Student: The target is the UPF0291 protein CJ218_03680 from Gemella, or possibly one domain of it: MEMKEIIEKINSLNALKKERELTSEESEELAKYRQLYLQNFKANMRNILENTKVINEDGEDITPKKKGK

The starting design is an 85-residue minibinder: PSPYSIMAATILTEIPILSRRYPKAKVKGGPAEIVYRNFRKLFSKLASDDDFREIDRKLKKLSDAVVVLLAYVVLDSIDEEEAAQ

Folding the sequences together gives this model.
């Protein structure tokens, strides 16, 4: 499922939630799409950060090192 | 509390810590703007409206370096949540 489709579904359910309480089915659907969003966000953010470094004032590389691949 | 509320609370706790610890750190390589946008989008989809407003207000004032460091905190939080399930 494409990230665009996940976002659209979450947006639709969030908008509906502002108008009325969600049904049990709608709430489960929202939770499911939020989990899919988290999985895609994690992969995307790791890709962005792979080429990114944080350098302290001293010139020291302080980029957190987590073996995340 | 939802796992997303826990993530929001973690981030609000880390913001002043990272800002105080690394006030002059800089980002090299990747565009911090993309990290910021993905962060903002994440919380707009997952946090309560009140939590999102507070996080968004604070994110706008952060240095590029703190934004990137927070991204690592968020990734760890997601990994810890998945491991707990």
């Amino acid at each position: 499922m494409e990230m665009k489709e996940i976002i659209e579904k979450i947006n639709s359910l969030n908008a509906l939630k502002k108008e009325r309480e969600l049904t049990s089915e709608e709430s489960e659907e929202l939770a499911k799409y939020r989990q899919l969003y988290l999985q895609n966000f994690k992969a995307n953010m790791r890709n962005i950060l792979e080429n990114t470094k944080v350098i302290n004032e001293d010139g020291e590389d302080i980029t957190p090192k987590k073996k995340g691949k | 509390p939802s796992p997303y509320s826990i993530m929001a609370a973690t981030i609000l706790t880390e913001i002043p810590i990272l800002s105080r610890r690394y006030p002059k750190a800089k980002v090299k390589g990747g565009p911090a703007e993309i990290v910021y946008r993905n962060f903002r989008k994440l919380f707009s989809k997952l946090a309560s409206d009140d939590d999102f407003r507070e996080i968004d207000r604070k994110l706008k004032k952060l240095s590029d370096a703190v934004v990137v460091l927070l991204a690592y905190v968020v990734l760890d939080s997601i990994d810890e949540e998945e491991a707990a399930q």

How does it sit on the target?

Tutor: All structures and binding effects here come from computational prediction, not laboratory measurement. The binder's second and fourth helices lie against a helical target surface that includes Tyr37, Leu38, Phe41 and Met45. A binder strand pairs with the target's backbone at Lys53 and Ile55, while binder Asp79 and Glu82 form salt bridges.

Student: Binder Met7, in the first helix, grazes target Leu38. Briefly, what does M7F do for binding?

Tutor: It has no predicted effect. Phe7 rests against Leu38, but the closer contact apparently adds little, so methionine stays.

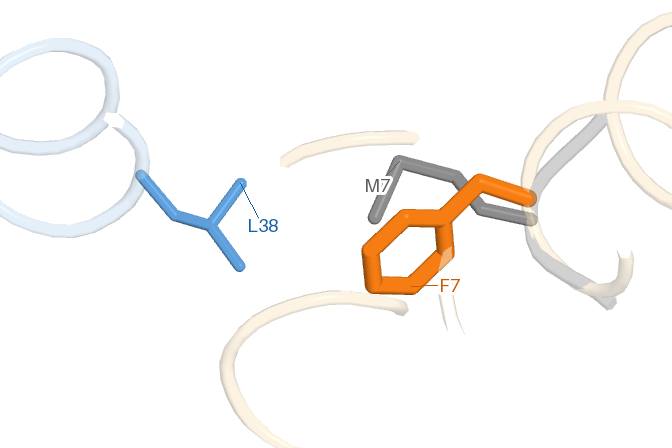
M7F beside target Leu38, with the old side chain gray, the new one orange and the target residue blue. In every panel, a dashed line is a polar contact in that particular model; the text follows the consensus of the predictions, so the two can differ.

Student: Binder Phe39, in the second helix, brushes target Phe41. Does F39L favour or disfavour binding?

Tutor: It is predicted to favour binding. Leu39 packs against target Met45, perhaps because a smaller, branched side chain fits better than a rigid ring. This candidate becomes the current lead, on which further substitutions build.

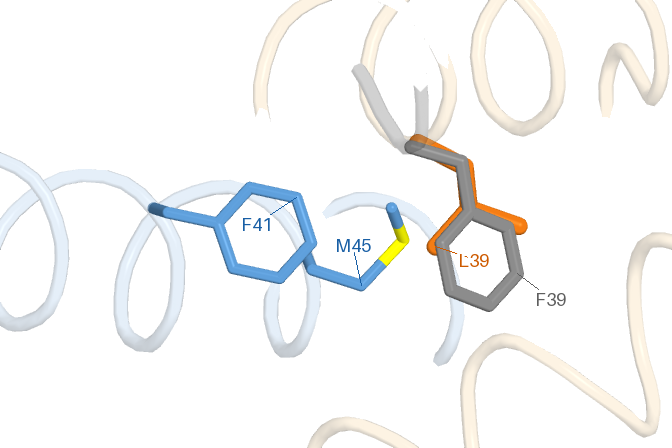
F39L with target Phe41 and Met45.

Student: Binder Lys41, on that helix, lightly contacts target Ile7 and Tyr37. Does K41E weaken or strengthen the grip?

Tutor: Neither, in the prediction. Glu41 keeps both faint contacts, suggesting that charge matters little here, although binder Tyr4 loses its hydrogen bond to target Gln35. Lysine stays.

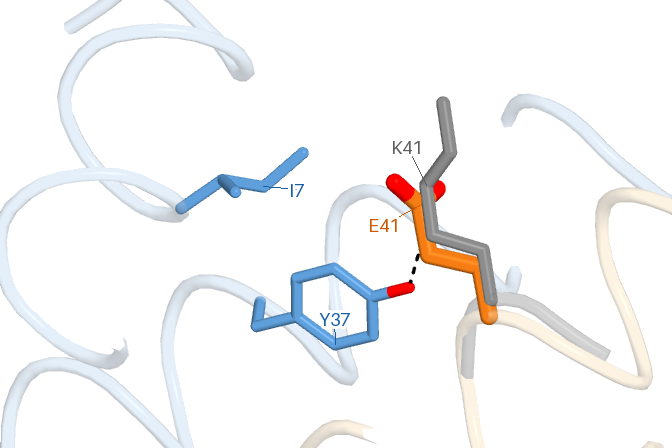
K41E with target Ile7 and Tyr37.

Student: Nearby, binder Asn38 hydrogen-bonds to target Asn44. How does N38D affect binding?

Tutor: It greatly impairs predicted binding and is dropped. Asp38 has no stable target contact, and binder Tyr4, Ile34 and Leu39 lose contacts with target Gln35, Ile48 and Met45, respectively. Aspartate lacks the amide's hydrogen-bond donor and probably puts an unpaired charge in the interface.

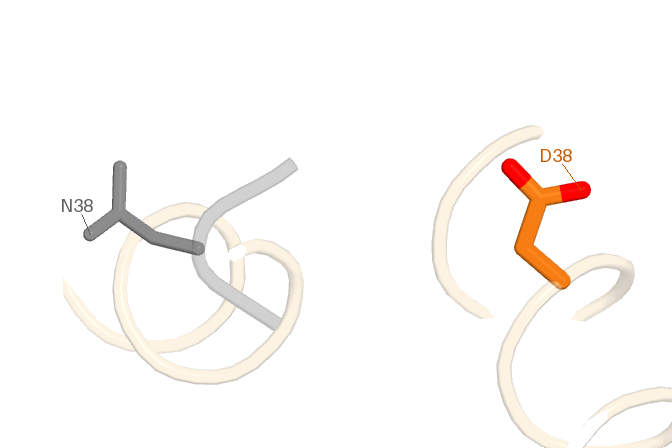
N38D, with the old binder laid onto the new pose.

Student: Binder Asp49, in the third helix, just reaches target Lys18. Comment on whether D49A favours binding.

Tutor: It is computed to be neutral. Ala49 makes no lasting target contact, so the acid seems dispensable in this candidate. The current lead keeps aspartate.

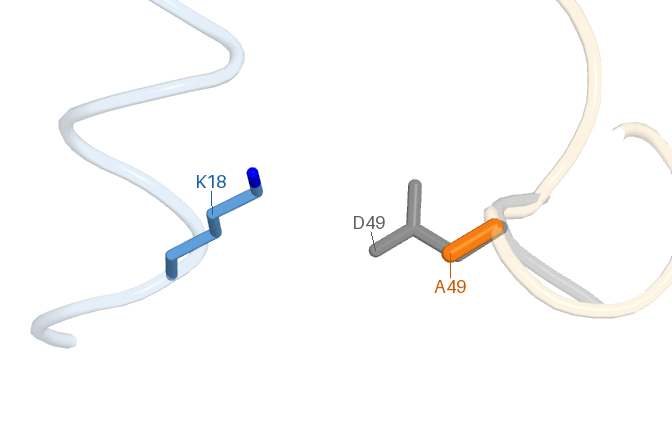
D49A with target Lys18.

Student: Binder Lys24, in a loop, lies against target Glu57. Does K24I loosen or tighten the hold?

Tutor: The modelled hold is essentially unchanged. Ile24 also lies against Glu57, which suggests the positive charge is not essential. Lysine remains.

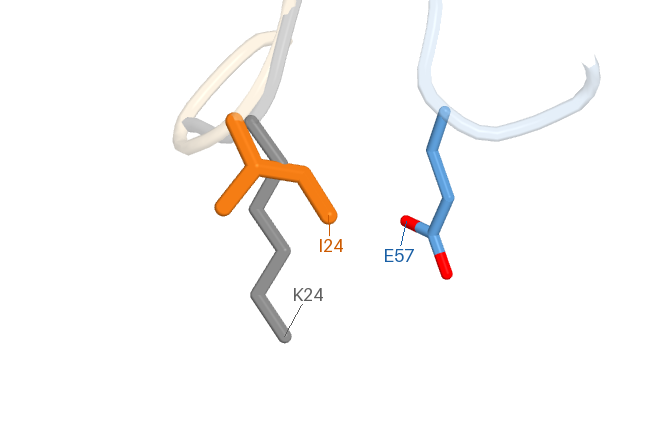
K24I with target Glu57.

Student: Binder Val35, in the second helix, contacts target Met45. In brief, V35I and binding?

Tutor: No effect is predicted. Ile35 reaches target Ile48 as well as Met45, but binder Ile34 loses Ile48, so the packing may simply be redistributed. The hydrogen bond from binder Tyr4 also goes. Valine stays.

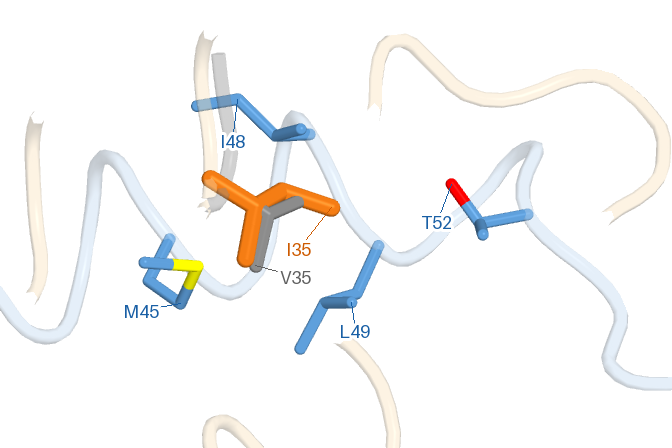
V35I with target Met45, Ile48, Leu49 and Thr52.

Student: Binder Glu82, in the fourth helix, has a hydrogen bond to target Gln39 and a salt bridge with target Lys42. Is E82Q favourable or unfavourable?

Tutor: Neither, as modelled. Gln82 hydrogen-bonds to Lys42, which may compensate for the lost interactions. Glutamate is retained.

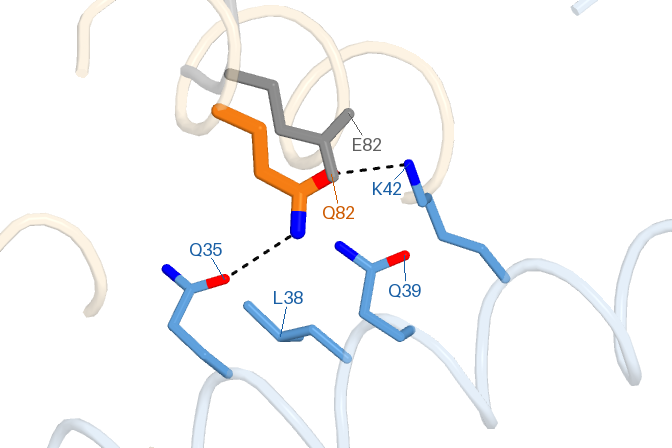
E82Q with target Gln35, Leu38, Gln39 and Lys42.

Student: On the binder's strand, Lys28 pairs with the backbone of target Lys53 and leans on target Ile55. Does K28D weaken or strengthen binding?

Tutor: Predicted binding is about the same, so lysine stays. Asp28 loses the Ile55 contact but keeps the backbone bond, probably the more important interaction. Binder Tyr4 and Leu75 also let go of target Gln35 and Arg46, respectively.

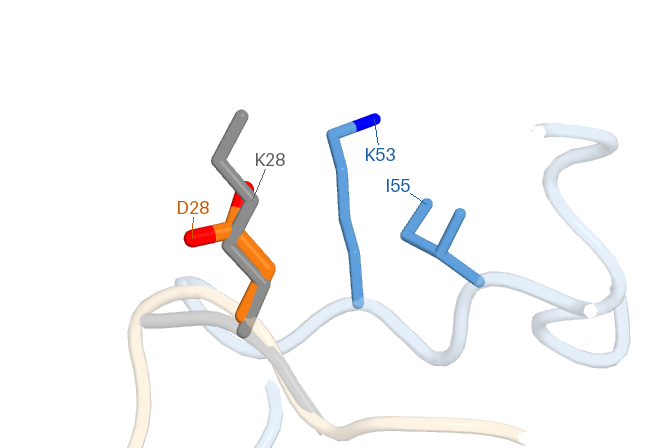
K28D with target Lys53 and Ile55.

Student: Binder Glu81, in the fourth helix, has no consistent contact with the target. What does E81M do?

Tutor: It improves predicted binding and joins F39L in the current lead. Met81 only grazes target Leu38, and binder Tyr4 loses its hydrogen bond, so contacts hardly explain the gain. A nonpolar side chain may suit Leu38's surroundings better than a charged one.

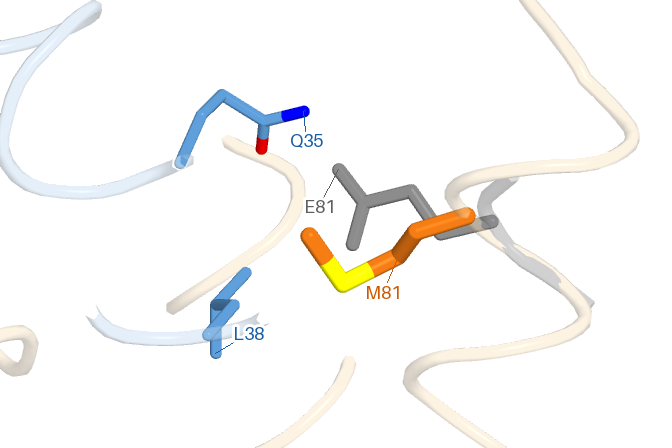
E81M with target Gln35 and Leu38.

Student: Binder Tyr22, in a loop, rests on target Ile62. Does Y22F favour or disfavour binding?

Tutor: It is expected to do neither. Phe22 keeps that contact, implying that the hydroxyl contributes little. Tyrosine remains.

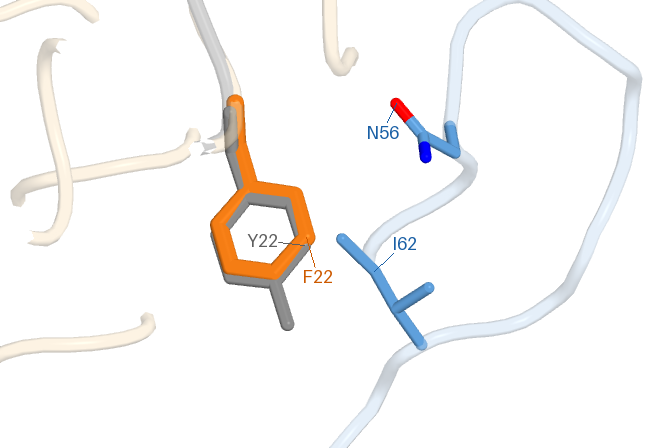
Y22F with target Asn56 and Ile62.

Student: Binder Leu39 sits against target Met45. Is the grip weaker or stronger with L39Y?

Tutor: Far weaker, by prediction, so leucine stays. Tyr39 only skims target Phe41 and Met45. Binder Pro31 and Ala71 gain contacts with target Thr52 and Leu49, respectively, while binder Tyr4 loses target Leu38. Both aromatic residues fare worse than leucine, suggesting that rings fit poorly here, and burying a hydroxyl may add a cost.

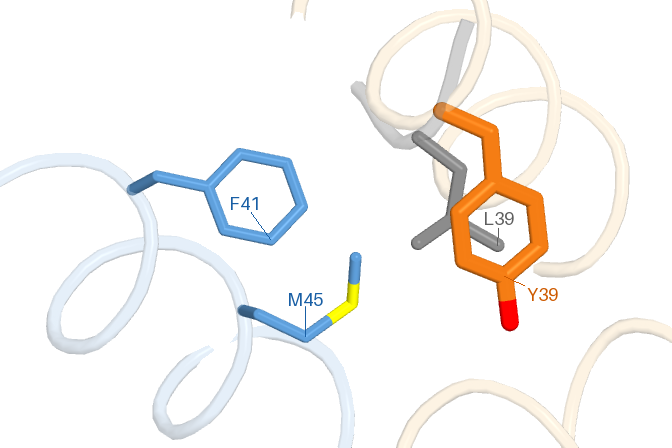
L39Y with target Phe41 and Met45.

Student: Binder Lys45, in the second helix, hydrogen-bonds to target Asn11, contacts target Tyr37 and has a backbone hydrogen bond with target Asn14. Briefly, K45L and binding?

Tutor: Predicted binding improves, and K45L enters the current lead. Leu45 gives up the Asn11 bond, keeps the Asn14 bond and nestles among target Ile7, Ile10 and Tyr37. Binder Lys41 also settles against Ile7. This hydrophobic patch probably suits leucine better than a charged side chain.

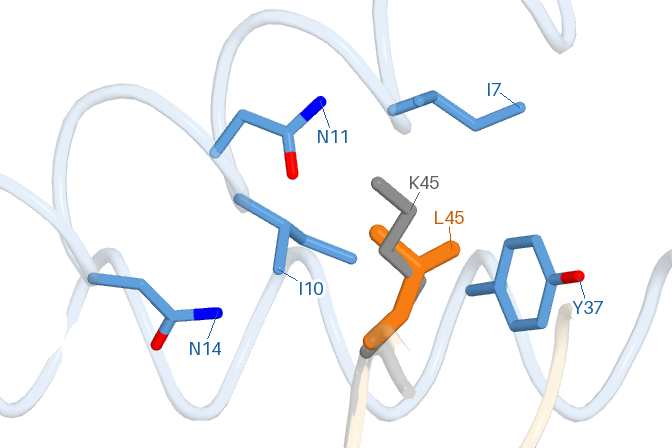
K45L with target Ile7, Ile10, Asn11, Asn14 and Tyr37.

Student: Binder Val35 still contacts target Met45. Does V35I favour binding in this background?

Tutor: It is again neutral in the prediction and is not kept. Ile35 adds target Ile48 as binder Ile34 loses it, apparently the same trade, though binder Ala71 gains target Leu49.

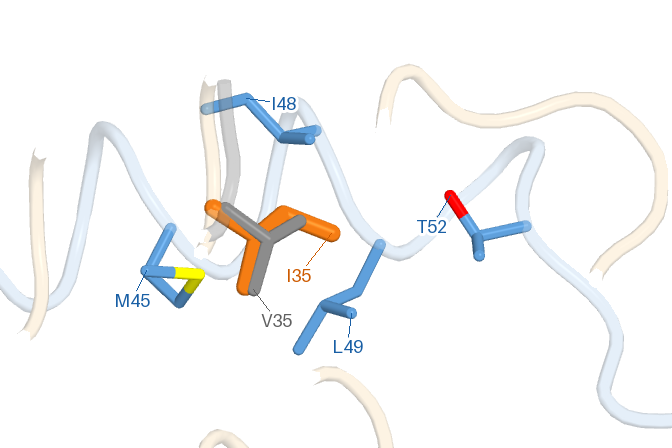
V35I with target Met45, Ile48, Leu49 and Thr52 nearby.

Student: Binder Gly30, in a loop, brushes target Asn51 and Thr52. Does G30E weaken or strengthen the grip?

Tutor: The computed grip is essentially unchanged, so glycine stays. Glu30 contacts target Ile48 and Asn51, with a backbone hydrogen bond to the latter, and binder Ala71 gains target Leu49. Why these additions bring no benefit is unclear.

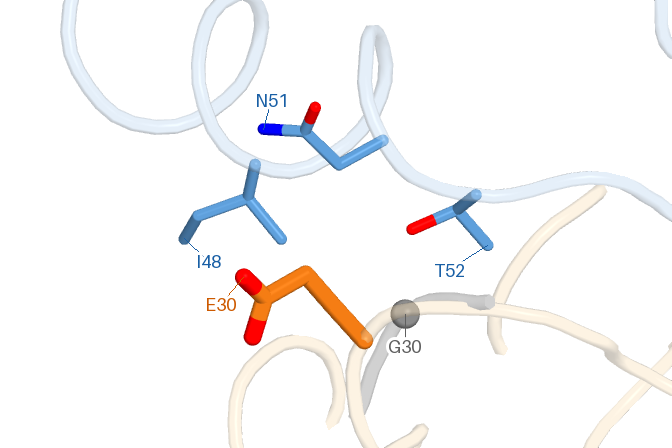
G30E with target Ile48, Asn51 and Thr52.

Student: Binder Lys26, on the strand, pairs with the backbone of target Ile55. What is the effect of K26D?

Tutor: None is predicted. Asp26 preserves the pairing, presumably because it involves only backbone atoms. Lysine is retained.

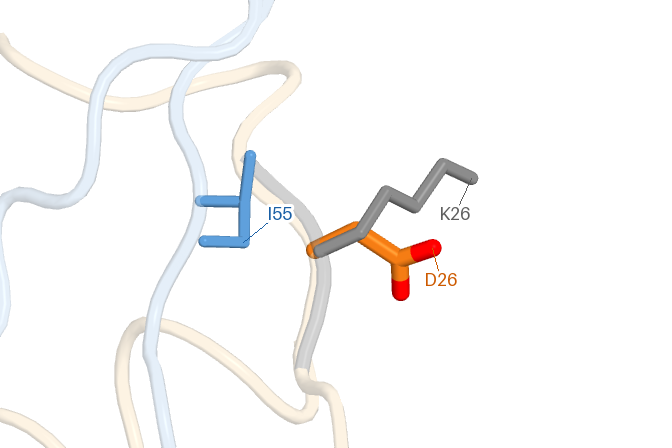
K26D with target Ile55.

Student: Which candidate is best overall?

Tutor: The one carrying F39L, E81M and K45L. Its predicted binding is far better than the starting design's, and its interface is modelled with confidence.

Its sequence is: PSPYSIMAATILTEIPILSRRYPKAKVKGGPAEIVYRNLRKLFSLLASDDDFREIDRKLKKLSDAVVVLLAYVVLDSIDEMEAAQ

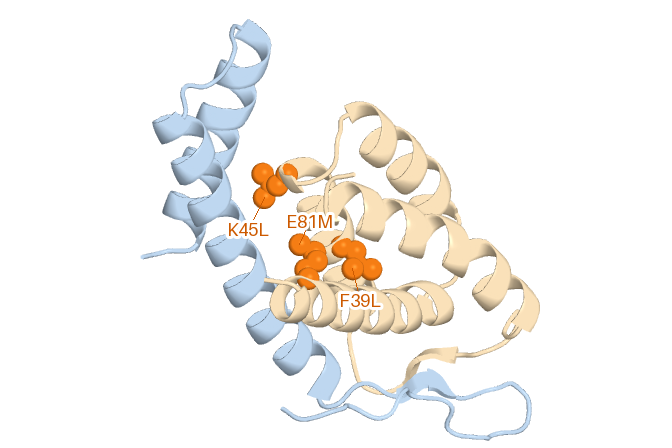
The final complex, with the target pale blue, the binder pale orange and the side chains from F39L, K45L and E81M as orange spheres.

Student: What does this target want from a binder?

Tutor: The predictions favour well-fitted nonpolar side chains: leucine at binder position 39 against target Met45, leucine at 45 against target Ile7, Ile10 and Tyr37, and methionine at 81 near target Leu38. They also favour keeping the neutral amide of binder Asn38 opposite target Asn44.

Binder Leu42, Tyr72, Val74, Leu75 and Ile78 supply further packing, and binder Asp79 pairs with target Lys42 and Arg46, though no candidate tests these positions. Binder positions 26 and 28 hold the target's strand through their backbones, and each tolerates a charge reversal.

The predictions argue against aromatic rings at binder position 39, especially tyrosine, and against aspartate at 38. Extra contacts alone, as at binder positions 7 and 30, need not improve predicted binding.